Variants of a minibinder against nsrH

The target is the HTH iclR-type domain of the transcriptional coactivator nsrH from Aspergillus novofumigatus.

Target sequence: ASQVSEILACLRWLGEFQILACIPLMGSAPIKDIADLTNVPESRLRRIIRLTATAGFLREPERDHVAHTPL

Starting binder: SEEQRARDAREIARLAEKVMRGFLAYNLRIFQHLQALVDPGISGREAEELLASAKRLKRDAEEAHDEAVSFIEAVLAQQ

Here is the predicted structure of the unmutated complex.
């Protein structure tokens, strides 16, 4: 239950800081590059992406990279 | 009951997907607005309309988020 609330907070954070559109629609991007582009702390972004990917809303196709799930 | 818990889980998943899609739509509309600001073929009024649309999408995403939180809280209160 609290894990679902945490995932919702992560989704809101990703939207608030414009992260979701910085993730390429095709392929993946390094988390570091996204953090630099959006001026958010890389460590916080990595944690949020990892939690969100565990829930199935994003993917980590390789270490420290993020991608959208297929449509 | 077991069936109620399954229905609740499906609804939670639906609401979470709605939140994700809502914030993505907002993010993309903001980028569309930014592109319009530098495109000489797009009027200032059109660019303003894109920004207004982005703000509506953000409110919609925030409402979806609040709806999801409220539903989860209601489910937990029945425990």
């Amino acid at each position: 239950a609290s894990q679902v609330s945490e995932i919702l907070a992560c989704l809101r954070w990703l939207g608030e800081f414009q992260i979701l559109a910085c993730i390429p629609l095709m392929g993946s991007a390094p988390i570091k590059d996204i953090a630099d582009l959006t001026n958010v702390p890389e460590s916080r972004l990595r944690r949020i992406i990892r939690l969100t990917a565990t829930a199935g809303f994003l993917r980590e196709p390789e270490r420290d990279h993020v991608a959208h799930t297929p449509l | 009951s077991e069936e109620q818990r399954a229905r609740d889980a499906r609804e939670i998943a639906r609401l979470a997907e709605k939140v994700m899609r809502g914030f993505l739509a907002y993010n993309l509309r903001i980028f569309q607005h930014l592109q319009a600001l530098v495109d000489p073929g797009i009027s200032g009024r059109e660019a303003e309309e894109l920004l207004a649309s982005a703000k509506r999408l953000k409110r919609d995403a925030e409402e979806a988020h609040d709806e999801a939180v409220s539903f989860i809280e209601a489910v937990l209160a029945q425990q």

All structures and outcomes here are computed predictions, and none has been confirmed by experiment.

The first round makes three mutations in the binder's first helix: E17→Q, F23→Y and I30→Y. F23 lies against target R12 and G15, while E17 only grazes target F57 and I30 target Q18. By the model, the variant is far more likely to bind, and it becomes the baseline. Y23 adds target L11 to its contacts, Y30 settles against target Q18, and Q17 stays marginal, while the salt bridge from binder E62 to target R12 disappears. Fuller packing by the tyrosines is a plausible cause, though neither is tested alone.

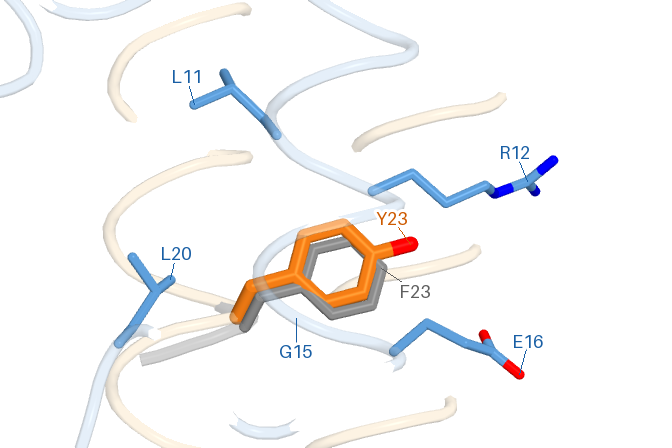
F23→Y, with the old side chain in gray, the new one in orange, and target L11, R12, G15, E16 and L20 in blue. Here and below, any dashes link polar atoms that lie close in one sampled model; the discussion ignores those that don't recur across predictions.

Next come M20→Y, Y23→H and Y26→H. M20 sits among target L11, L20 and F57, Y23 covers target L11, R12 and G15, and Y26 hydrogen-bonds to target Q18. The model finds this version far less likely to bind. It cannot place the binder reliably, so there are no new contacts to interpret, and the loss cannot be pinned on any one mutation.

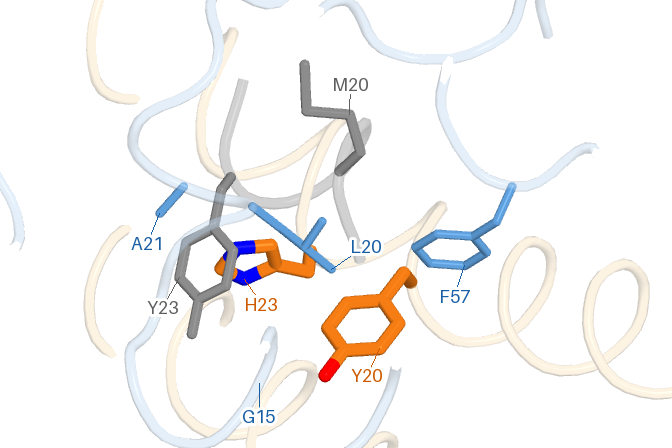
M20→Y and Y23→H near target G15, L20, A21 and F57, with the old binder superposed on the new pose.

Round three shortens two side chains in the second helix, with E62→D and I72→V. E62 has no steady partner in the baseline, and I72 rests on target V4. Predicted binding becomes more likely, and both mutations are carried forward. D62 forms a salt bridge with target R12, whereas V72 only skims target V4, S5 and L8. The charge pair may explain the gain, but the two effects are not separated.

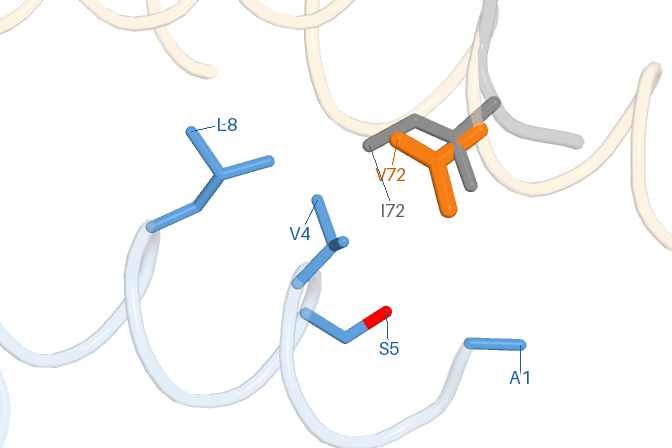
I72→V beside target A1, V4, S5 and L8.

Round four combines V19→M, R21→F and L28→F. V19 touches target L11, L28 touches target A21, and R21 has no lasting contact. This variant is less likely to bind, by the model, and is dropped. M19 spreads to target L8 and R12, F28 reaches target L25, and F21 finds no partner. Meanwhile binder Y23 loses target L11, and N27 loses its hydrogen bond to the backbone of target I19, suggesting that the added bulk disturbs better contacts nearby.

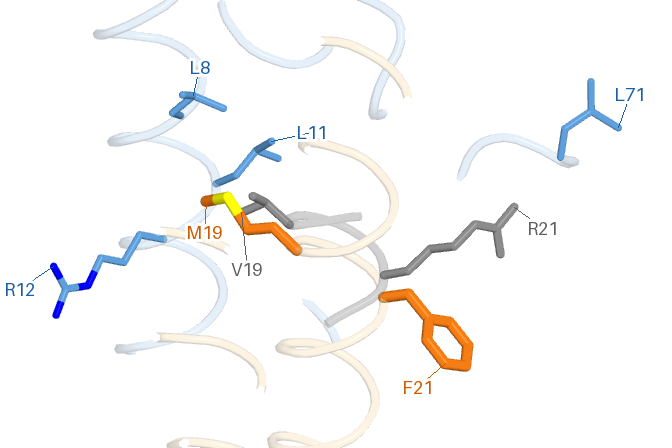
V19→M and R21→F with target L8, L11, R12 and L71.

N27→T is tried alone. The asparagine hydrogen-bonds to the target backbone at G15, I19 and L20, and also to target Q18. Binding becomes far less likely in the model. T27 still touches target G15 and Q18 but makes none of those bonds. An asparagine amide can donate and accept hydrogen bonds at once, and the shorter, branched threonine probably cannot reach the same partners.

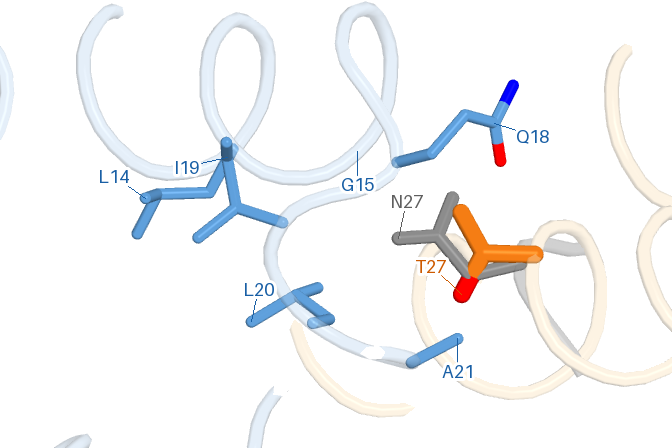
N27→T with target G15, Q18, I19, L20 and A21.

Round six pairs A16→L with L24→N. A16 contacts target F57, and L24 lies against target L20 and H68. The model rates the pair less likely to bind. L16 now meets target L8 and N24 meets target L71, while binder M20 loses target L20 and Y26 lets go of target Q18. A polar residue at the edge of a hydrophobic patch may be the problem, although L16 could contribute.

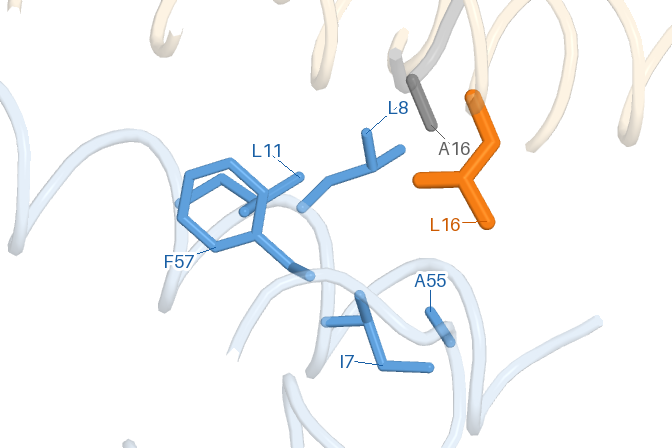
A16→L among target I7, L8, L11, A55 and F57.

H65→F replaces a histidine that lies across target L8 and R12. The predicted chance of binding hardly moves, and the baseline stays. F65 keeps the same neighbors, so the polar ring atoms of histidine appear to be dispensable.

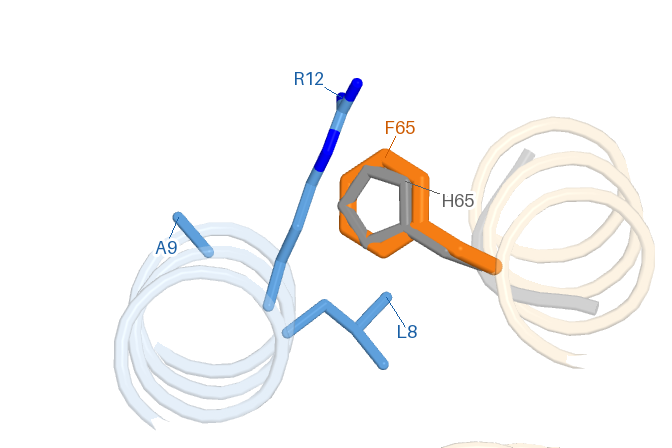
H65→F next to target L8, A9 and R12.

In round eight the mutations are A16→V and F31→K. A16 touches target F57, and F31 covers target Q18, A21 and C22. By the model, the variant is about as likely to bind as the baseline, and it is not kept. V16 adds target L8, while K31 stays against target A21 and hydrogen-bonds to its backbone. Lysine's long aliphatic stem may partly stand in for the ring.

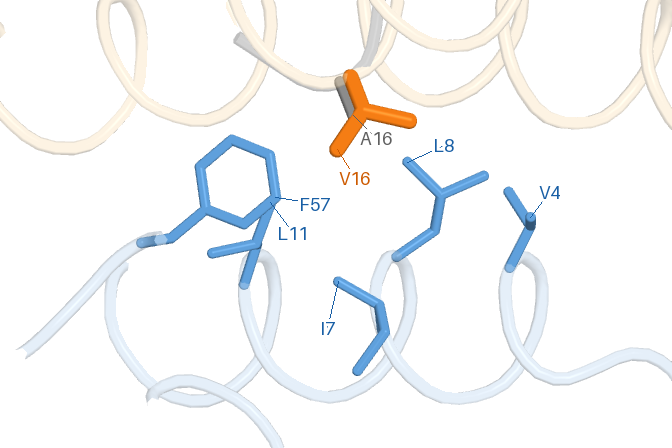
A16→V with target V4, I7, L8, L11 and F57.

M20→F changes the methionine nestled among target L11, L20 and F57. The result is slightly more likely to bind, according to the model, and becomes the baseline. F20 retains those partners and also reaches target L58, though a few contacts elsewhere fade. A rigid, nonpolar ring probably fills this hydrophobic site a little better than a flexible chain.

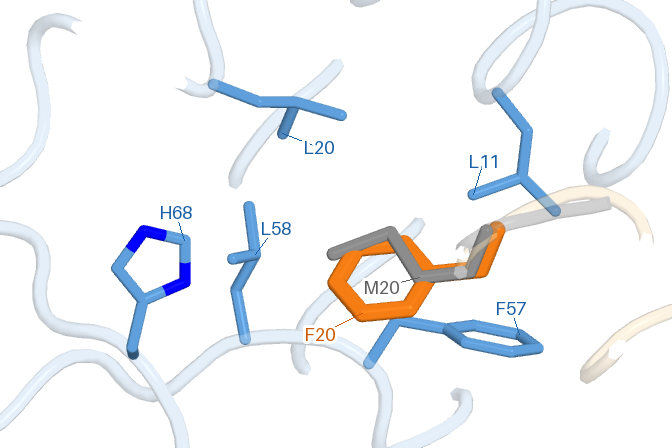
M20→F among target L11, L20, F57, L58 and H68.

Round ten brings A16→M, H65→F and L76→E. A16 now only brushes target L8, L11 and F57, H65 rests on target L8 and R12, and L76 just reaches target S2. The model sees no real change in the likelihood of binding. M16 contacts target I7, L8 and F57, F65 keeps the histidine's partners, and E76 hydrogen-bonds to target S2. The extra contacts bring no evident benefit, and the baseline stands.

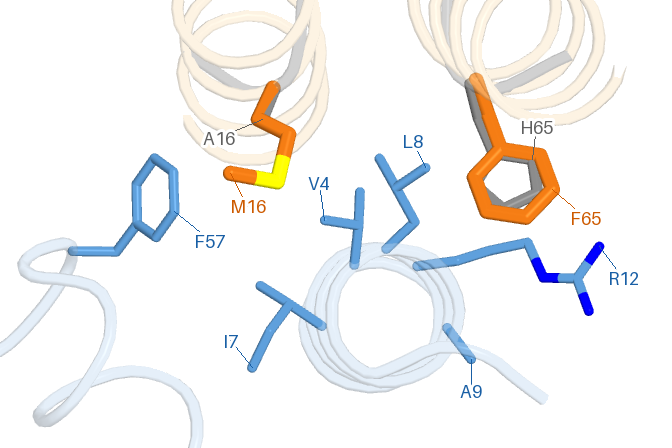
A16→M and H65→F with target V4, I7, L8, A9, R12 and F57.

A68→L enlarges an alanine that sits against target L8. This single mutation leaves the design far less likely to bind, by the model. L68 still touches target L8, but the salt bridge from binder K58 to target E16 is lost and contacts along the first helix shift. Leucine may be too large for the space and force the helices to sit differently, though the contacts alone do not explain so large a loss.

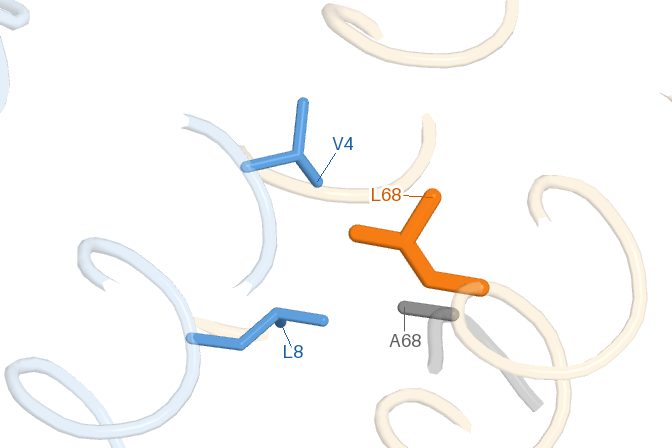
A68→L beside target V4 and L8.

With H65→I, the ring lying on target L8 and R12 gives way to a branched aliphatic chain. Modelled binding is about as likely as before, and histidine stays. I65 holds the same partners, so an aromatic ring seems unnecessary. Binder D66 gains a salt bridge with target R12 as K58 loses its own with target E16, which suggests that the latter is not essential.

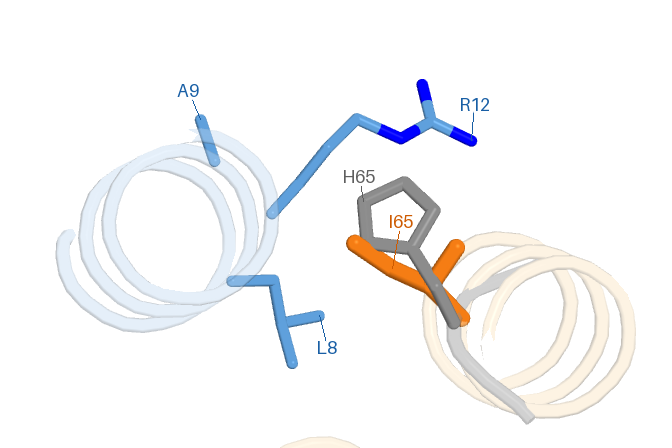
H65→I with target L8, A9 and R12.

Round thirteen makes Y26→S, N27→G and V69→L. Y26 and N27 both hydrogen-bond to target Q18, N27 also grips the target backbone, and V69 lightly touches target L8. The model judges binding less likely. S26 has no steady contact, G27 scarcely reaches target A21, and binder Y30 loses target Q18, while L69 closes on target L8. The missing hydrogen bonds are the likeliest cause, in line with N27→T.

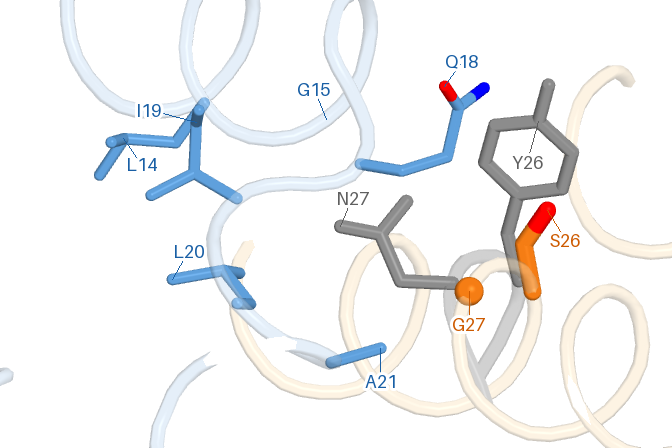
N27→G and Y26→S opposite target G15, Q18, I19, L20 and A21.

Two tryptophans follow, L28→W and H65→W, replacing a leucine on target A21 and the histidine on target L8 and R12. The predicted likelihood of binding is essentially unchanged, and neither is kept. W28 makes only glancing contact with target A21 and L25, while W65 keeps its neighbors and adds a hydrogen bond to the backbone of target L8. Both positions seem open enough to accept bulk.

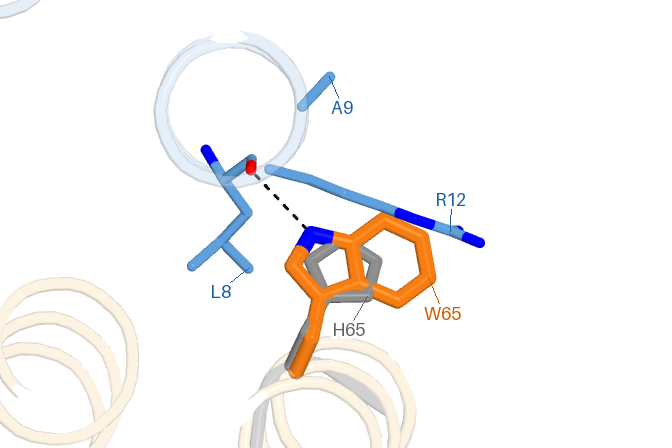
H65→W alongside target L8, A9 and R12.

A16→M now appears by itself, replacing the alanine that lies just within reach of target L8, L11 and F57. It leaves the design neither more nor less likely to bind, by the model. M16 again lies against target I7, L8 and F57, so there seems to be room here but little reward for filling it.

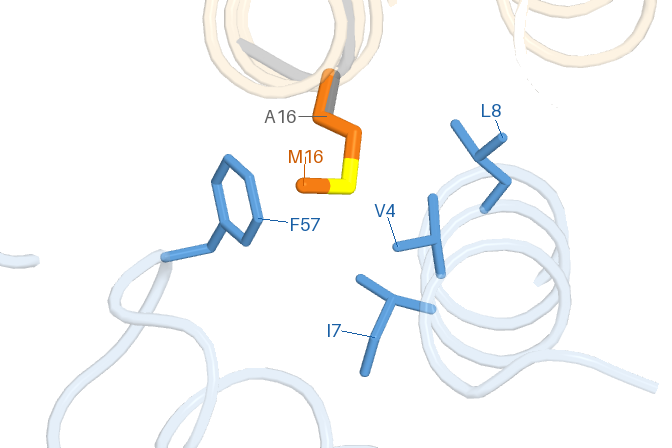
A16→M near target V4, I7, L8 and F57.

Round sixteen combines Q17→I, F20→W and H65→I. Q17 grazes target F57, F20 sits among target L11, L20, F57 and L58, and H65 contacts target L8 and R12. The combination comes out less likely to bind in the model. I17 leans on target F57 and I65 keeps the old contacts, but W20 trades target L20 and L58 for L71. Since H65→I is neutral alone, suspicion falls on an oversized tryptophan, without excluding I17.

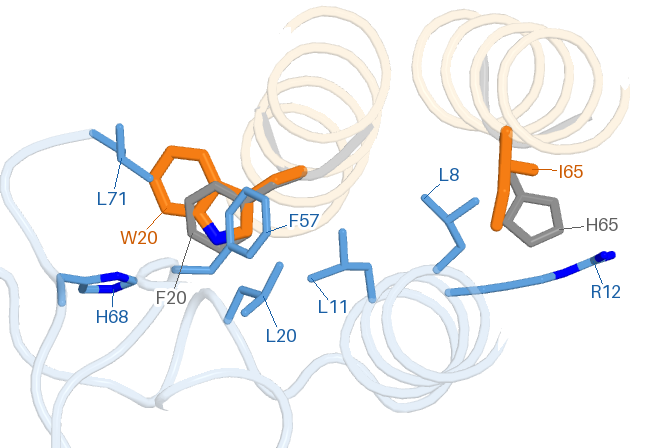
F20→W and H65→I with target L8, L11, R12, L20, F57, H68 and L71.

The next set is A6→E, F20→Y and H65→F. A6 has no steady contact, F20 occupies its hydrophobic site, and H65 lies on target L8 and R12. For the model, binding is about equally likely, so the baseline holds. E6 remains unengaged and F65 keeps the same partners. Y20 retains target L11 and F57 and hydrogen-bonds to target H68, perhaps offsetting the loss of target L20 and L58. Tyrosine can evidently be tolerated here, which hints that the histidines contribute to the loss in round two.

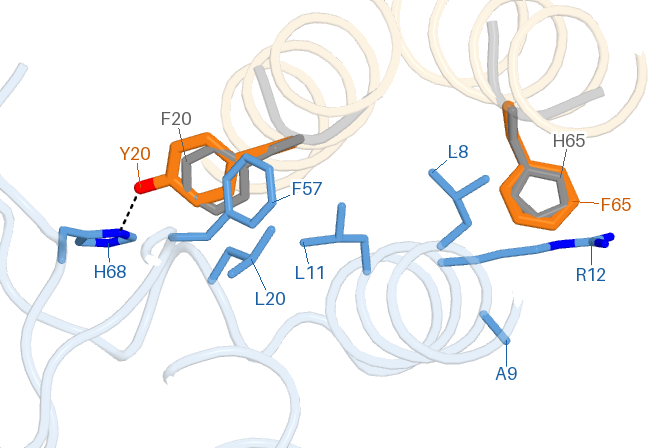
F20→Y and H65→F with target L8, L11, R12, L20, F57 and H68.

I12→F and F20→K alter an isoleucine on target V4 and the ring among target L11, L20, F57 and L58. The model makes this variant far less likely to bind and docks it differently. K20 lies along target H68 through L71, hydrogen-bonding to the backbone of target T69, while F12 takes up target L11, A55 and F57. The cost of burying a charge plausibly keeps lysine out of the hydrophobic site, although F12 may also drive the shift.

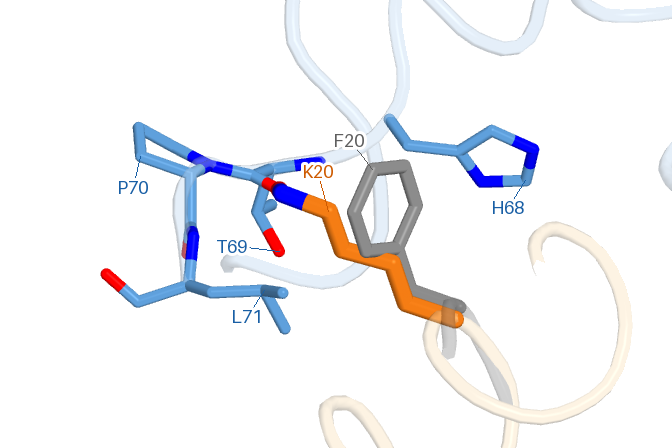
F20→K by target H68, T69, P70 and L71, with the old binder superposed on the new pose.

Round nineteen makes F20→T and F31→L, changing that same ring and the one resting on target A21. Predicted binding is far less likely. T20 keeps only target L11, and L31 hardly reaches target A21. A small polar residue probably leaves the hydrophobic site underfilled, though the share due to L31 is unknown.

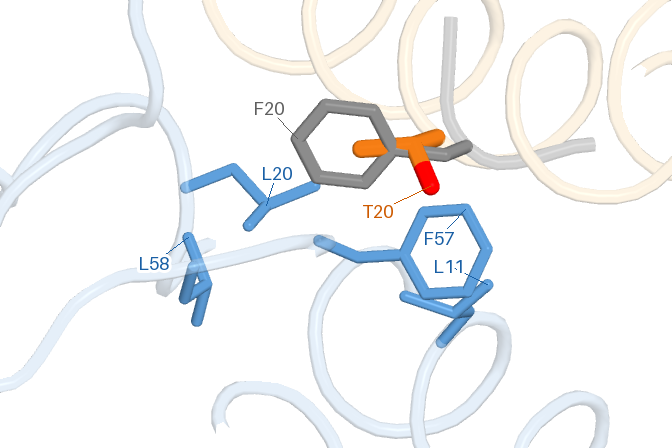
F20→T with target L11, L20, F57 and L58.

The best design overall is the baseline from round nine, carrying E17→Q, M20→F, F23→Y, I30→Y, E62→D and I72→V. By the model it is far more likely to bind than the start, and its interface is predicted with confidence.

Final binder: SEEQRARDAREIARLAQKVFRGYLAYNLRYFQHLQALVDPGISGREAEELLASAKRLKRDADEAHDEAVSFVEAVLAQQ

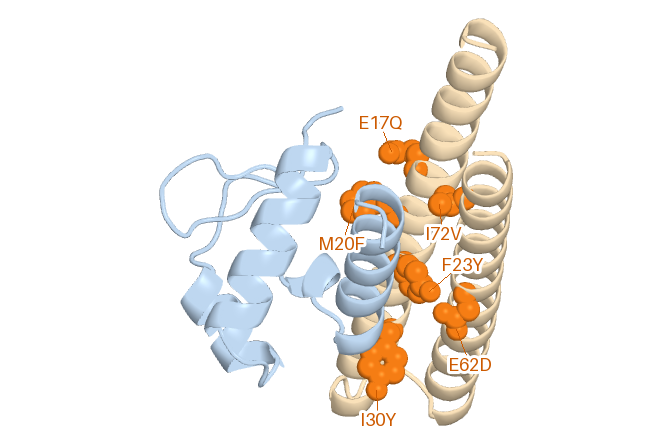
The final complex, with the target in pale blue, the binder in pale orange, and side chains that differ from the start as orange spheres.

The predictions favor a binder whose first helix supplies a hydrophobic anchor and a polar one. Position 20 does best with phenylalanine against target L11, L20, F57 and L58, with methionine and tyrosine workable. Position 27 calls for asparagine, bonded to target Q18 and the nearby backbone. Around them, the favored designs carry tyrosine at 23, over target L11, R12 and G15, and at 26 and 30, against target Q18, with V19 and L24 adding nonpolar contact.

On the second helix, the predictions favor a small residue at 68, facing target L8, and aspartate at 62 together with valine at 72, although the D62 salt bridge is not a steady feature of the final complex. Position 65 accepts varied bulky side chains and position 16 accepts methionine, without gain. The clearest things to avoid are replacing N27 and putting bulk at 68. Combined mutations also argue against a charged, small or oversized residue at 20, and against adding peripheral contacts at the expense of the central ones.